The surface this antibody covers on its target, a DUF1902 domain-containing protein from Promicromonospora, runs across several strands, takes in a short loop and the edge of a helix, and follows a C-terminal tail rich in proline and glycine.

The target sequence is: MTTYAVIAYQSEQRWTLHAVGVPGAIARAALLDDAESALRELLSRLTAEDADTIAIDLAPMPGPWGFD

The starting antibody Fv is: VH: QVQLVQSGAEVKKPGASVKVSCKASGYTFNYYFIHWVRQAPGQGLEWMGYIYMDIELINYHQNFKDRVTMTRDTSISTAYMELSRLRSDDTAVYYCARSEVGTYSTPIMDPWGQGTTVTVSS VL: DIVMSQSPSSLSASVGDRVTITCKSSQSLYLSRFKRNSLAWYQQKPGKSPKLLIYWASTRASGVPDRFSGSGSGTDFTLTISSLQPEDFATYYCQQSRRDITFGQGTKLEIK

Structure prediction before any mutation:
């Protein structure tokens, strides 16, 4: 199981998630859970890991729209 | 030991620009945020924005969005803040500060650079 | 912006005193997904840069003496120094990080 630190940022009513240290690992969605799911699938493809073995450690960074 | 060392004091005229540098050591520069915070004489702390070092992820406070540019040069572990169209009320000490990424890394500023005094006068 | 209001603006106290500084935000700082309040406290001594004391309202940063404690939730937060020492002369700032970043105006603590 690989755990990724993931920057979570919300601006203009959209979440952007970026996995630290993985080039191109960026996913965006209106809902955080959707962005997280999309990022997990992308990480699975980029690293050749099974999506079920990927853990995400969210690190929220404040944006102009805030959190929640 | 983690350290942020900033460029020296600047004296500028109104209408000019200033570019302050912040050189990092003791950690993996690319995987952290750098914040820029200023403090006018006798005043409190004013957050200007942050920049992530690995990919372009920048957030400028609305009050500075039209005049500030934050950049980095990862080859020399250095962040930069440039403030244009300076006014006398931009006179302040400018700090850089690091924030870590992780579950418990709400944007916590630790450590801070030593500060750079910028004086804007006729 | 979320406005951060500190009180008092200044105070004087003696070594050994218990000191309480408050910080109020114009909006709740509670992050429901993380079950944490996005609030930190910083100490700044004259001529020096700020130093992190407390984050997430109540967690002490590494190396910070246990006489410093933070409490509160939502919009009302408190920094307490349980037994004031001579080296605690400083200005103290709270900081929110729920929506951009905003600092309180500061509380200047003078030691008699």
């Amino acid at each position: 199981m690989t755990t990724y630190a993931v920057i979570a940022y919300q601006s203009e009513q959209r979440w952007t998630l970026h996995a630290v240290g993985v080039p191109g690992a960026i996913a965006r969605a209106a809902l955080l859970d959707d962005a997280e799911s999309a990022l997990r699938e992308l990480l699975s493809r980029l690293t050749a890991e099974d999506a079920d073995t990927i853990a995400i450690d969210l690190a929220p960074m404040p944006g102009p729209w805030g959190f929640d | 030991q983690v350290q942020l060392v900033q460029s020296g004091a600047e004296v500028k005229k109104p209408g000019a620009s200033v570019k302050v540098s912040c050189k990092a050591s003791g950690y993996t520069f690319n995987y952290y945020f750098i914040h820029w915070v200023r403090q006018a004489p006798g005043q409190g702390l004013e957050w200007m924005g942050y920049i992530y070092m690995d990919i372009e992820l920048i957030n400028y406070h609305q009050n500075f969005k039209d005049r500030v540019t934050m950049t980095r040069d990862t080859s020399i572990s250095t962040a930069y803040m440039e403030l244009s169209r300076l006014r006398s009320d931009d006179t302040a000490v400018y700090y850089c500060a690091r924030s870590e990424v992780g579950t418990y890394s709400t944007p916590i500023m630790d450590p801070w650079g030593q500060g750079t005094t910028v004086t804007v006068s006729s | 912006d979320i406005v951060m209001s500190q009180s008092p603006s200044s105070l004087s106290a003696s070594v050994g005193d218990r000191v309480t500084i408050t910080c109020k935000s114009s909006q709740s700082l509670y992050l429901s997904r993380f079950k944490r309040n996005s609030l930190a406290w910083y100490q700044q001594k004259p001529g020096k840069s700020p130093k992190l004391l407390i984050y997430w309202a109540s967690t002490r940063a590494s190396g910070v003496p246990d006489r410093f404690s933070g409490s509160g939730s939502g919009t009302d937060f408190t920094l307490t120094i349980s037994s004031l020492q001579p080296e605690d002369f400083a200005t103290y700032y709270c900081q929110q990080s729920r929506r951009d970043i905003t600092f309180g105006q500061g509380t200047k603590l003078e030691i008699k």

All structures and outcomes described here are computed predictions, not measurements. Binder residues carry the label VH (heavy chain) or VL (light chain), and unlabelled residues belong to the target. Numbering is sequential along each chain rather than following an antibody scheme. Each trial edits the current lead, the best design so far, and is compared with it.

The first trial makes VH Thr103Ser, and the variant is predicted to bind about as well as the starting design. In CDR-H3, the threonine hydrogen-bonds to target Asp57 through its backbone, whereas the serine only grazes that residue. Neither this bond nor the threonine's methyl group seems essential here. The starting design remains the current lead.

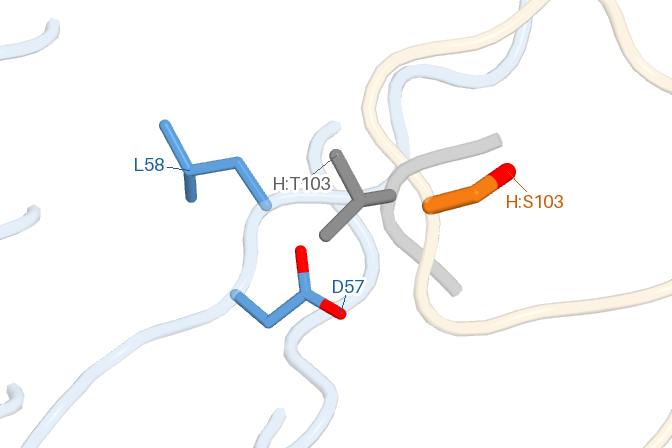
VH Thr103Ser is shown near Asp57 and Leu58, with the old side chain gray, the new one orange and target residues blue. In every panel, a dashed line is a polar contact in that particular model; the text counts only contacts that most of the models share.

VL Phe34Tyr, in CDR-L1, may make the binder less potent, according to the prediction. The phenylalanine rests against Leu58 and Pro60. Tyrosine keeps Pro60 but trades the Leu58 packing for a hydrogen bond to its backbone. Next door, VL Arg33 loses Leu32 and its salt bridges to Asp33 and Glu36, which may outweigh the new bond. The edit is dropped.

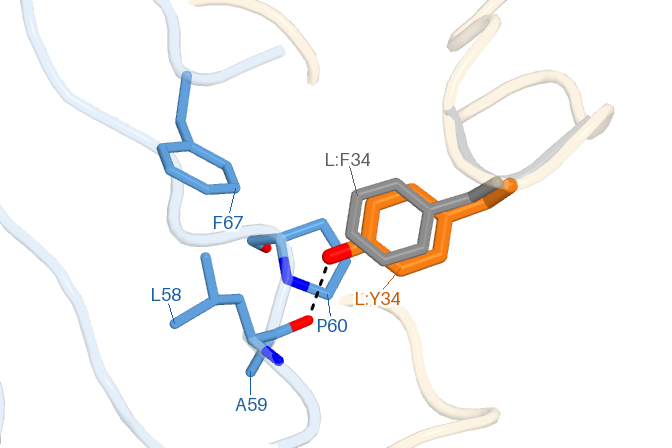
VL Phe34Tyr is shown with Leu58, Ala59, Pro60 and Phe67, the old binder overlaid on the new pose.

Relative to the current lead, the VH Gly102Ser variant is expected to bind about the same. Glycine and serine both merely skim the target strand around Leu58 and Ala59, so a small side chain appears to be tolerated. A backbone hydrogen bond between VL Arg98 and Phe67 disappears without evident cost, and the lead is unchanged.

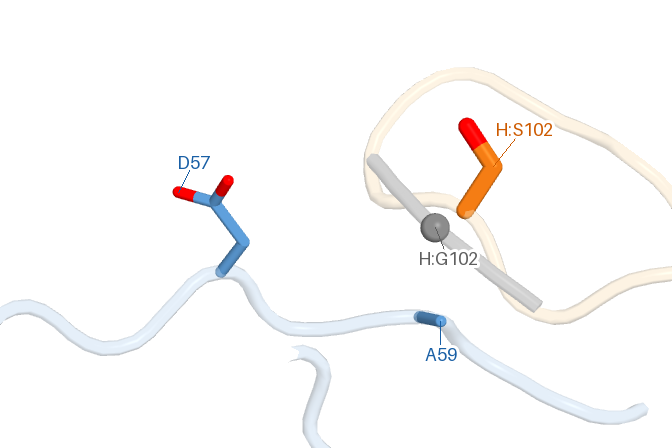
VH Gly102Ser is shown beside Asp57 and Ala59.

Where VH Phe33Ile and VH Gly102Tyr are made together, predicted affinity climbs. In CDR-H1, the smaller isoleucine gives up Ile7 but holds Met61, while the new tyrosine only brushes Ala59. Around His18, VH Tyr52 gains a hydrogen bond and VH Asp54 gains packing, although some contacts elsewhere lapse. Removing the phenylalanine ring may let CDR-H2 settle closer, but this trial alone cannot apportion credit. Both edits are carried forward.

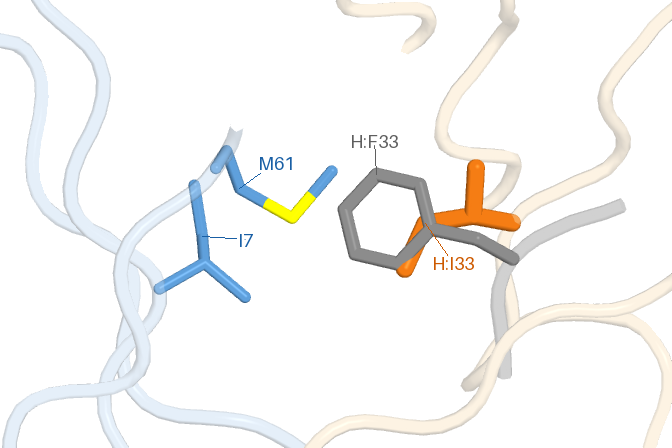
VH Phe33Ile is shown with Ile7 and Met61.

The variant with VH Pro107Phe and VL Arg33Val is expected to bind about as avidly as the current lead. The phenylalanine loosens the proline's contact with Pro62, and the valine forfeits the arginine's packing and salt bridges on the target helix. A new hydrogen bond from VH Thr106 to the Pro60 backbone may compensate, or those salt bridges may be worth little, as is common at protein surfaces. Neither edit is kept.

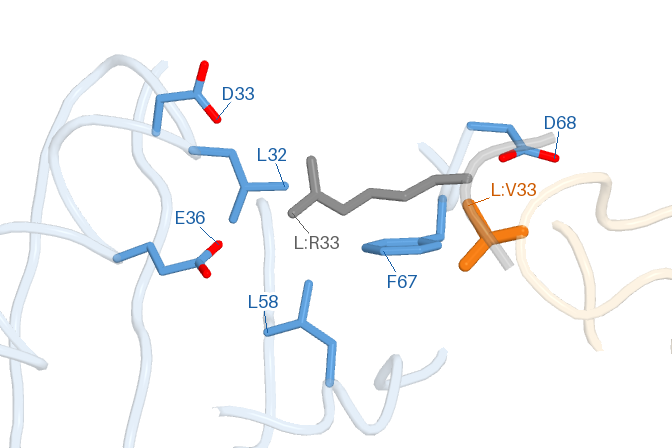
VL Arg33Val is shown with Leu32, Asp33, Glu36, Phe67 and Asp68.

VH Tyr102Ser is predicted to render the binder more potent, and it joins the lead. The serine itself hardly meets the target, but neighbouring VH Thr103 gains a hydrogen bond to the Leu58 backbone, perhaps because a smaller residue lets the loop lie along the strand. The design now differs from the earlier VH Gly102Ser variant only by VH Phe33Ile. Since that variant merely matched the start, the isoleucine appears to be a benefit in this setting.

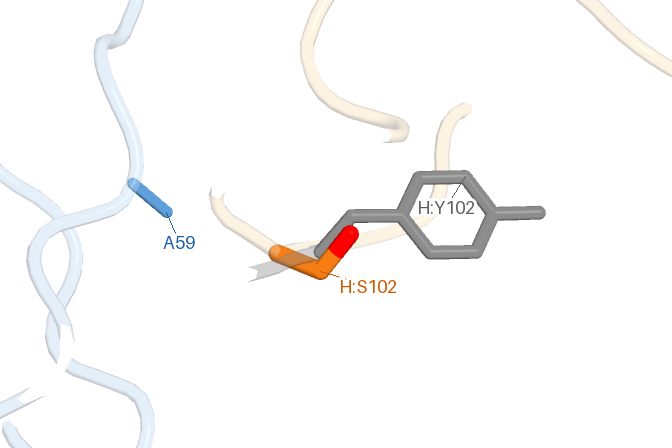
VH Tyr102Ser is shown next to Ala59.

Relative to the current lead, the variant with VH Asp54Thr and VL Ser97Leu is predicted to bind far worse. The threonine loses the aspartate's contact with His18, VH Tyr52 also lets go of His18, and VH Ile55 leaves Ile26. The CDR-L3 leucine, like the serine before it, only grazes Pro62. The damage centres on CDR-H2, though either edit could be responsible, and both are discarded.

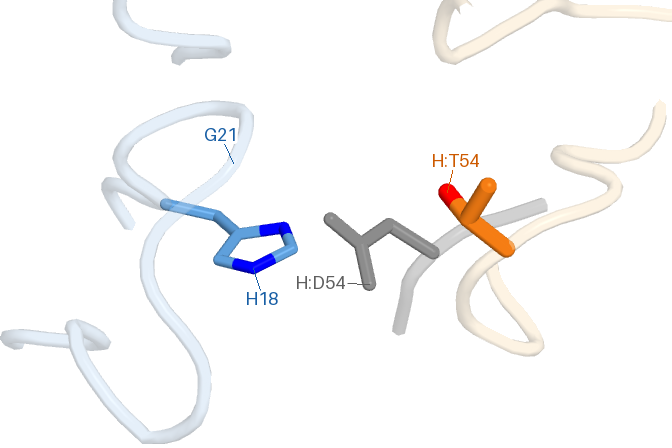
VH Asp54Thr is shown with His18 and Gly21.

With VH Tyr31Phe and VH Ile33Val, modelled affinity slips. Both CDR-H1 positions keep their partners: Val20 and Gly21 for the ring, Met61 for the aliphatic side chain. The losses appear in CDR-H3, where VH Thr103 loses its bond to Leu58 and VH Thr106 leaves Pro60 and Met61. Trimming a hydroxyl and a methyl group may thus act indirectly. The pair is set aside.

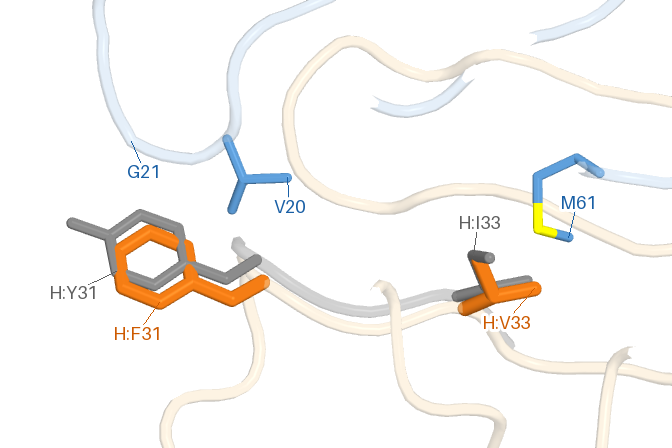
VH Tyr31Phe and VH Ile33Val are shown with Val20, Gly21 and Met61.

The VH Asn59Gly variant is predicted to bind far less avidly than the current lead. The asparagine lies against Tyr9 and hydrogen-bonds to the Pro62 backbone, bridging a strand and the tail. Glycine can do neither, and it may also make CDR-H2 more flexible, which would fit the weakened contacts at His18. The asparagine stays.

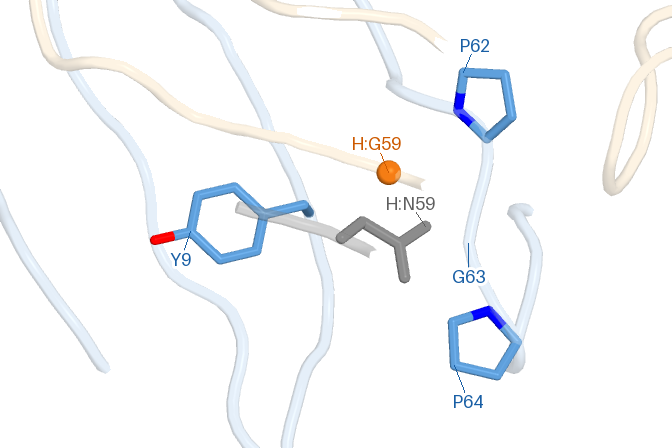
VH Asn59Gly is shown with Tyr9, Pro62, Gly63 and Pro64.

Combining VH Thr103Ser with VL Phe34Tyr is expected to leave the binder about equally potent. The serine hydrogen-bonds to Asp57 but releases the Leu58 backbone, which the tyrosine now engages while keeping the ring's packing on Leu58, Pro60 and Phe67. Retaining that packing may be why tyrosine is tolerated here, unlike in the starting design. The lead stands.

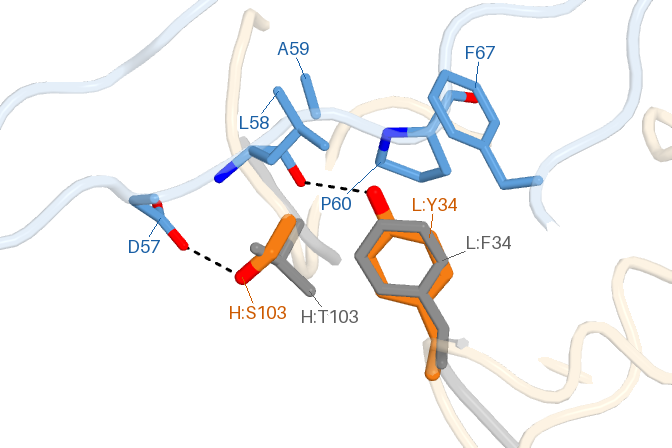
VL Phe34Tyr and VH Thr103Ser are shown with Asp57, Leu58, Pro60 and Phe67.

Compared with the current lead, the VH Thr106His variant is predicted to bind worse. The compact threonine nestles against Pro60 and Met61, whereas histidine makes only glancing contact with Pro60. Its larger, polar ring seems a poor fit for this nonpolar stretch, and VH Thr103 also loses its bond to Leu58. The edit is not kept.

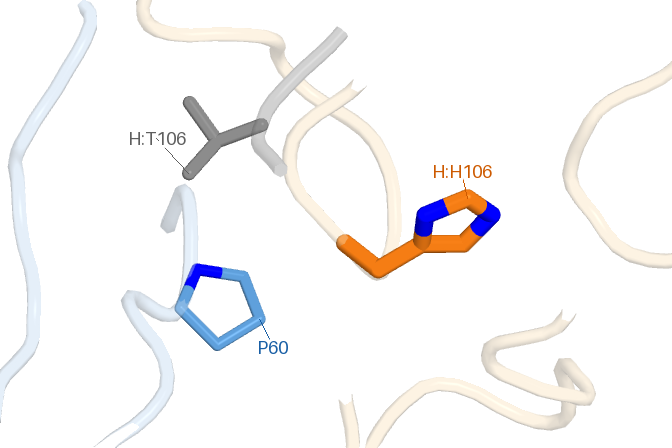
VH Thr106His is shown near Pro60, the old binder overlaid on the new pose.

Where VH Ile33Leu is made, computed affinity falls. Both isomers touch Met61, and VH Asp54 even gains a hydrogen bond to His18, so the contacts do not explain the result. The position of the side chain's branch may matter to the fit. Isoleucine is retained.

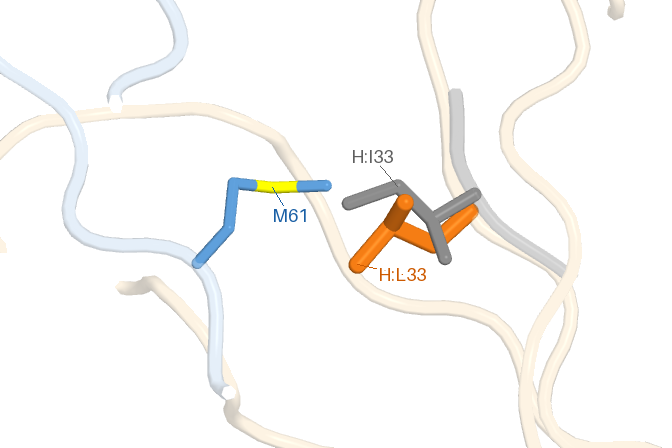
VH Ile33Leu is shown against Met61.

The VH Tyr50His variant is expected to bind much less avidly than the current lead. This CDR-H2 tyrosine covers Met61 and Pro62 and hydrogen-bonds to the Pro62 backbone. Histidine keeps only the Pro62 packing, presumably because it is too short to reach where the hydroxyl does. Other CDR-H2 contacts with His18 and Tyr9 also fall away, and the edit is dropped.

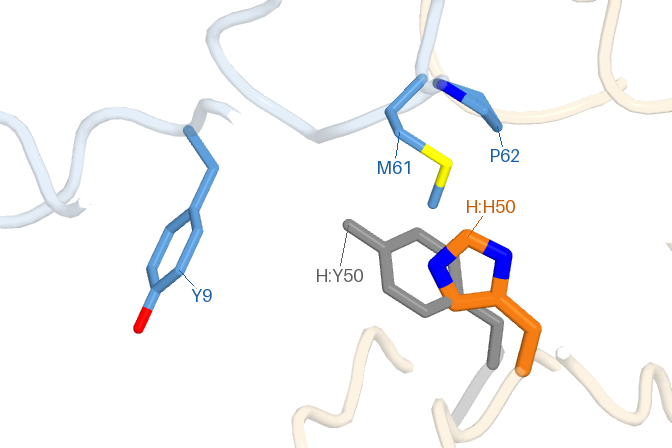
VH Tyr50His is shown with Tyr9, Met61 and Pro62.

VH Tyr52Phe is predicted to make the binder less potent. The tyrosine lies on Ile7 and His18 and hydrogen-bonds to the histidine. Without the hydroxyl, the ring keeps Ile7 but exchanges His18 for Val20, suggesting that the polar tip helps position it. A new bond from VH Asp54 to His18 apparently cannot make up the difference, so the tyrosine remains.

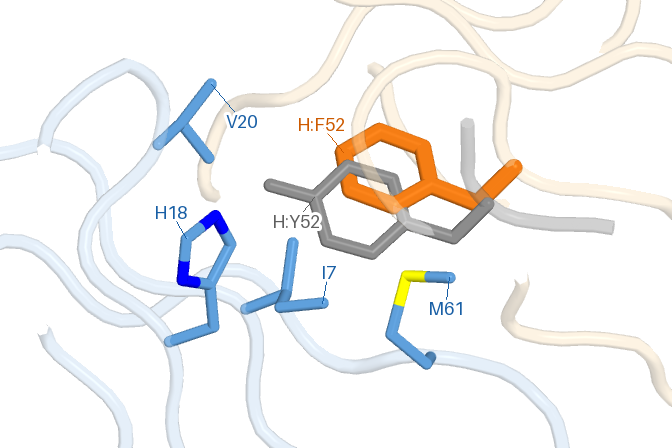
VH Tyr52Phe is shown with Ile7, His18, Val20 and Met61.

Relative to the current lead, the variant with VH Ser102Tyr and VH Thr103Ser is predicted to bind worse. The tyrosine only skims Ala5 and Ala59, and VH Ser103 holds Asp57 but loses the Leu58 backbone. The tyrosine is the likelier cause, since replacing it helped earlier and VH Thr103Ser alone was neutral in the starting design. Neither edit is adopted.

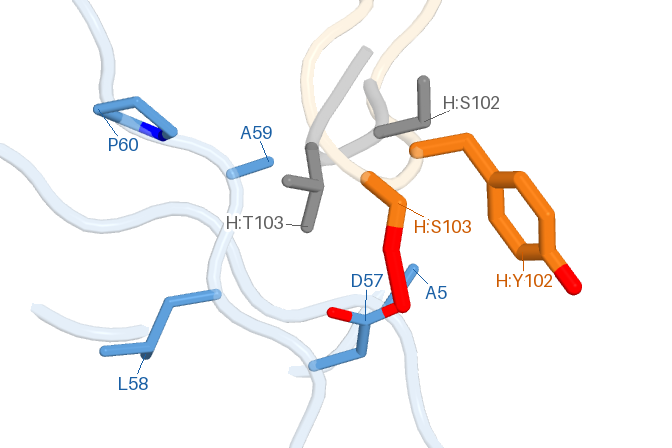
VH Ser102Tyr and VH Thr103Ser are shown with Ala5, Asp57, Leu58 and Ala59.

With VL Arg99Ser, expected affinity slips. The CDR-L3 arginine hydrogen-bonds to the backbone of Pro64, while serine scarcely reaches Gly63 and Pro64. A long hydrogen-bond donor plausibly suits this part of the tail, whose polar groups lie mostly in the backbone. The arginine is kept.

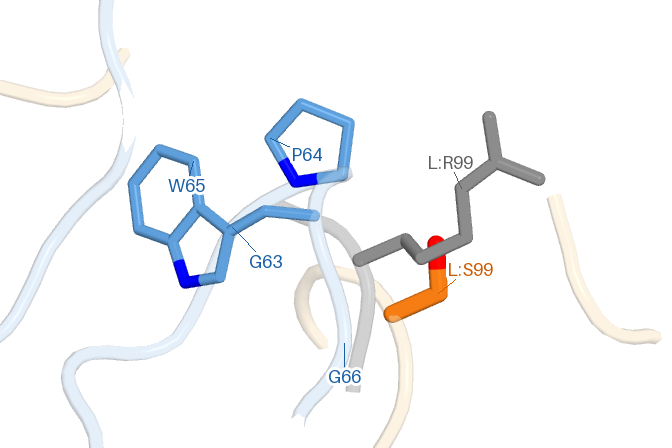
VL Arg99Ser is shown with Gly63, Pro64, Trp65 and Gly66.

The VH Asp54Glu variant is predicted to bind more avidly than the current lead. Aspartate touches only His18. Glutamate keeps that contact, packs against Gly21 and hydrogen-bonds to its backbone. The charge is unchanged, so the gain probably comes from the extra methylene's reach toward the target loop. Although VH Thr106 loses Pro60, the edit is carried forward.

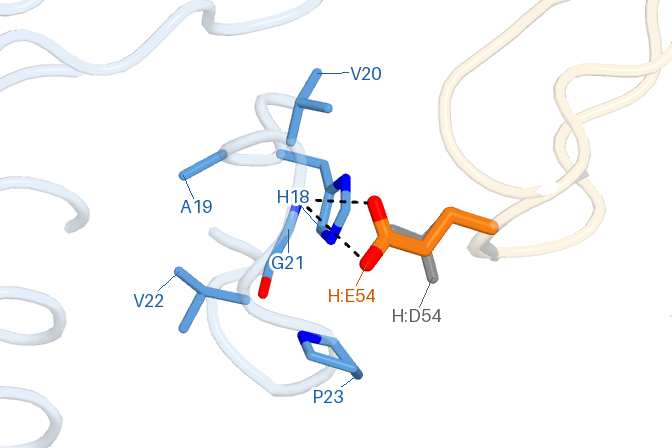
VH Asp54Glu is shown with the target stretch from His18 to Pro23.

VH Glu54Asp together with VH Ile108Ala is expected to render the binder less potent. The aspartate retains the hydrogen bond to Gly21 this time but loses the packing there, hinting that glutamate offers more than that bond. Neither residue at VH position 108 makes lasting contact with the target, though an indirect effect on CDR-H3 cannot be excluded. Both edits are discarded.

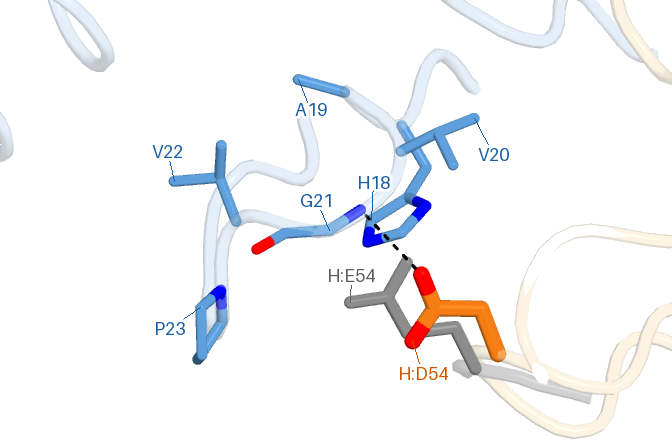
VH Glu54Asp is shown with the target stretch from His18 to Pro23.

The best design overall carries VH Phe33Ile, VH Asp54Glu and VH Gly102Ser. It is predicted to bind far better than the start, and its interface is modelled with confidence.

Its sequence is: VH: QVQLVQSGAEVKKPGASVKVSCKASGYTFNYYIIHWVRQAPGQGLEWMGYIYMEIELINYHQNFKDRVTMTRDTSISTAYMELSRLRSDDTAVYYCARSEVSTYSTPIMDPWGQGTTVTVSS VL: DIVMSQSPSSLSASVGDRVTITCKSSQSLYLSRFKRNSLAWYQQKPGKSPKLLIYWASTRASGVPDRFSGSGSGTDFTLTISSLQPEDFATYYCQQSRRDITFGQGTKLEIK

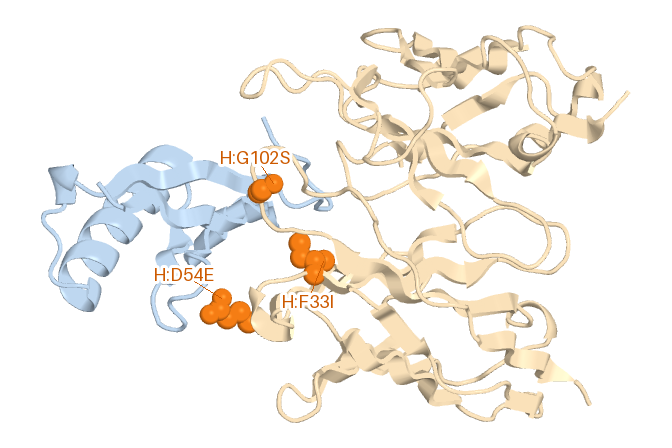
The final complex is shown with the target pale blue, the binder pale orange and the side chains changed by VH Phe33Ile, VH Asp54Glu and VH Gly102Ser as orange spheres.

For this target, the predictions favor a binder anchored by CDR-H2, with side chains that both pack and hydrogen-bond. VH Tyr50 and VH Asn59 hold the Pro62 backbone, VH Tyr52 engages His18, and VH Glu54 reaches Gly21. Against Met61, VH position 33 does best with isoleucine. Along the strand from Asp57 to Pro60 and on to Met61, CDR-H3 is best served by compact residues: VH Ser102, VH Thr106, and threonine or perhaps serine at VH position 103. On the light chain, the favored design keeps an aromatic ring at VL position 34 against Pro60 and Phe67, and the long VL Arg99 on the tail, while salt bridges to the helix appear less important.

The predictions argue against shortening the CDR-H2 anchors or removing their polar groups, and against bulky rings at VH positions 102 and 106. They also caution against trusting an added hydrogen bond by itself, since several variants gain one and are still expected to bind less well.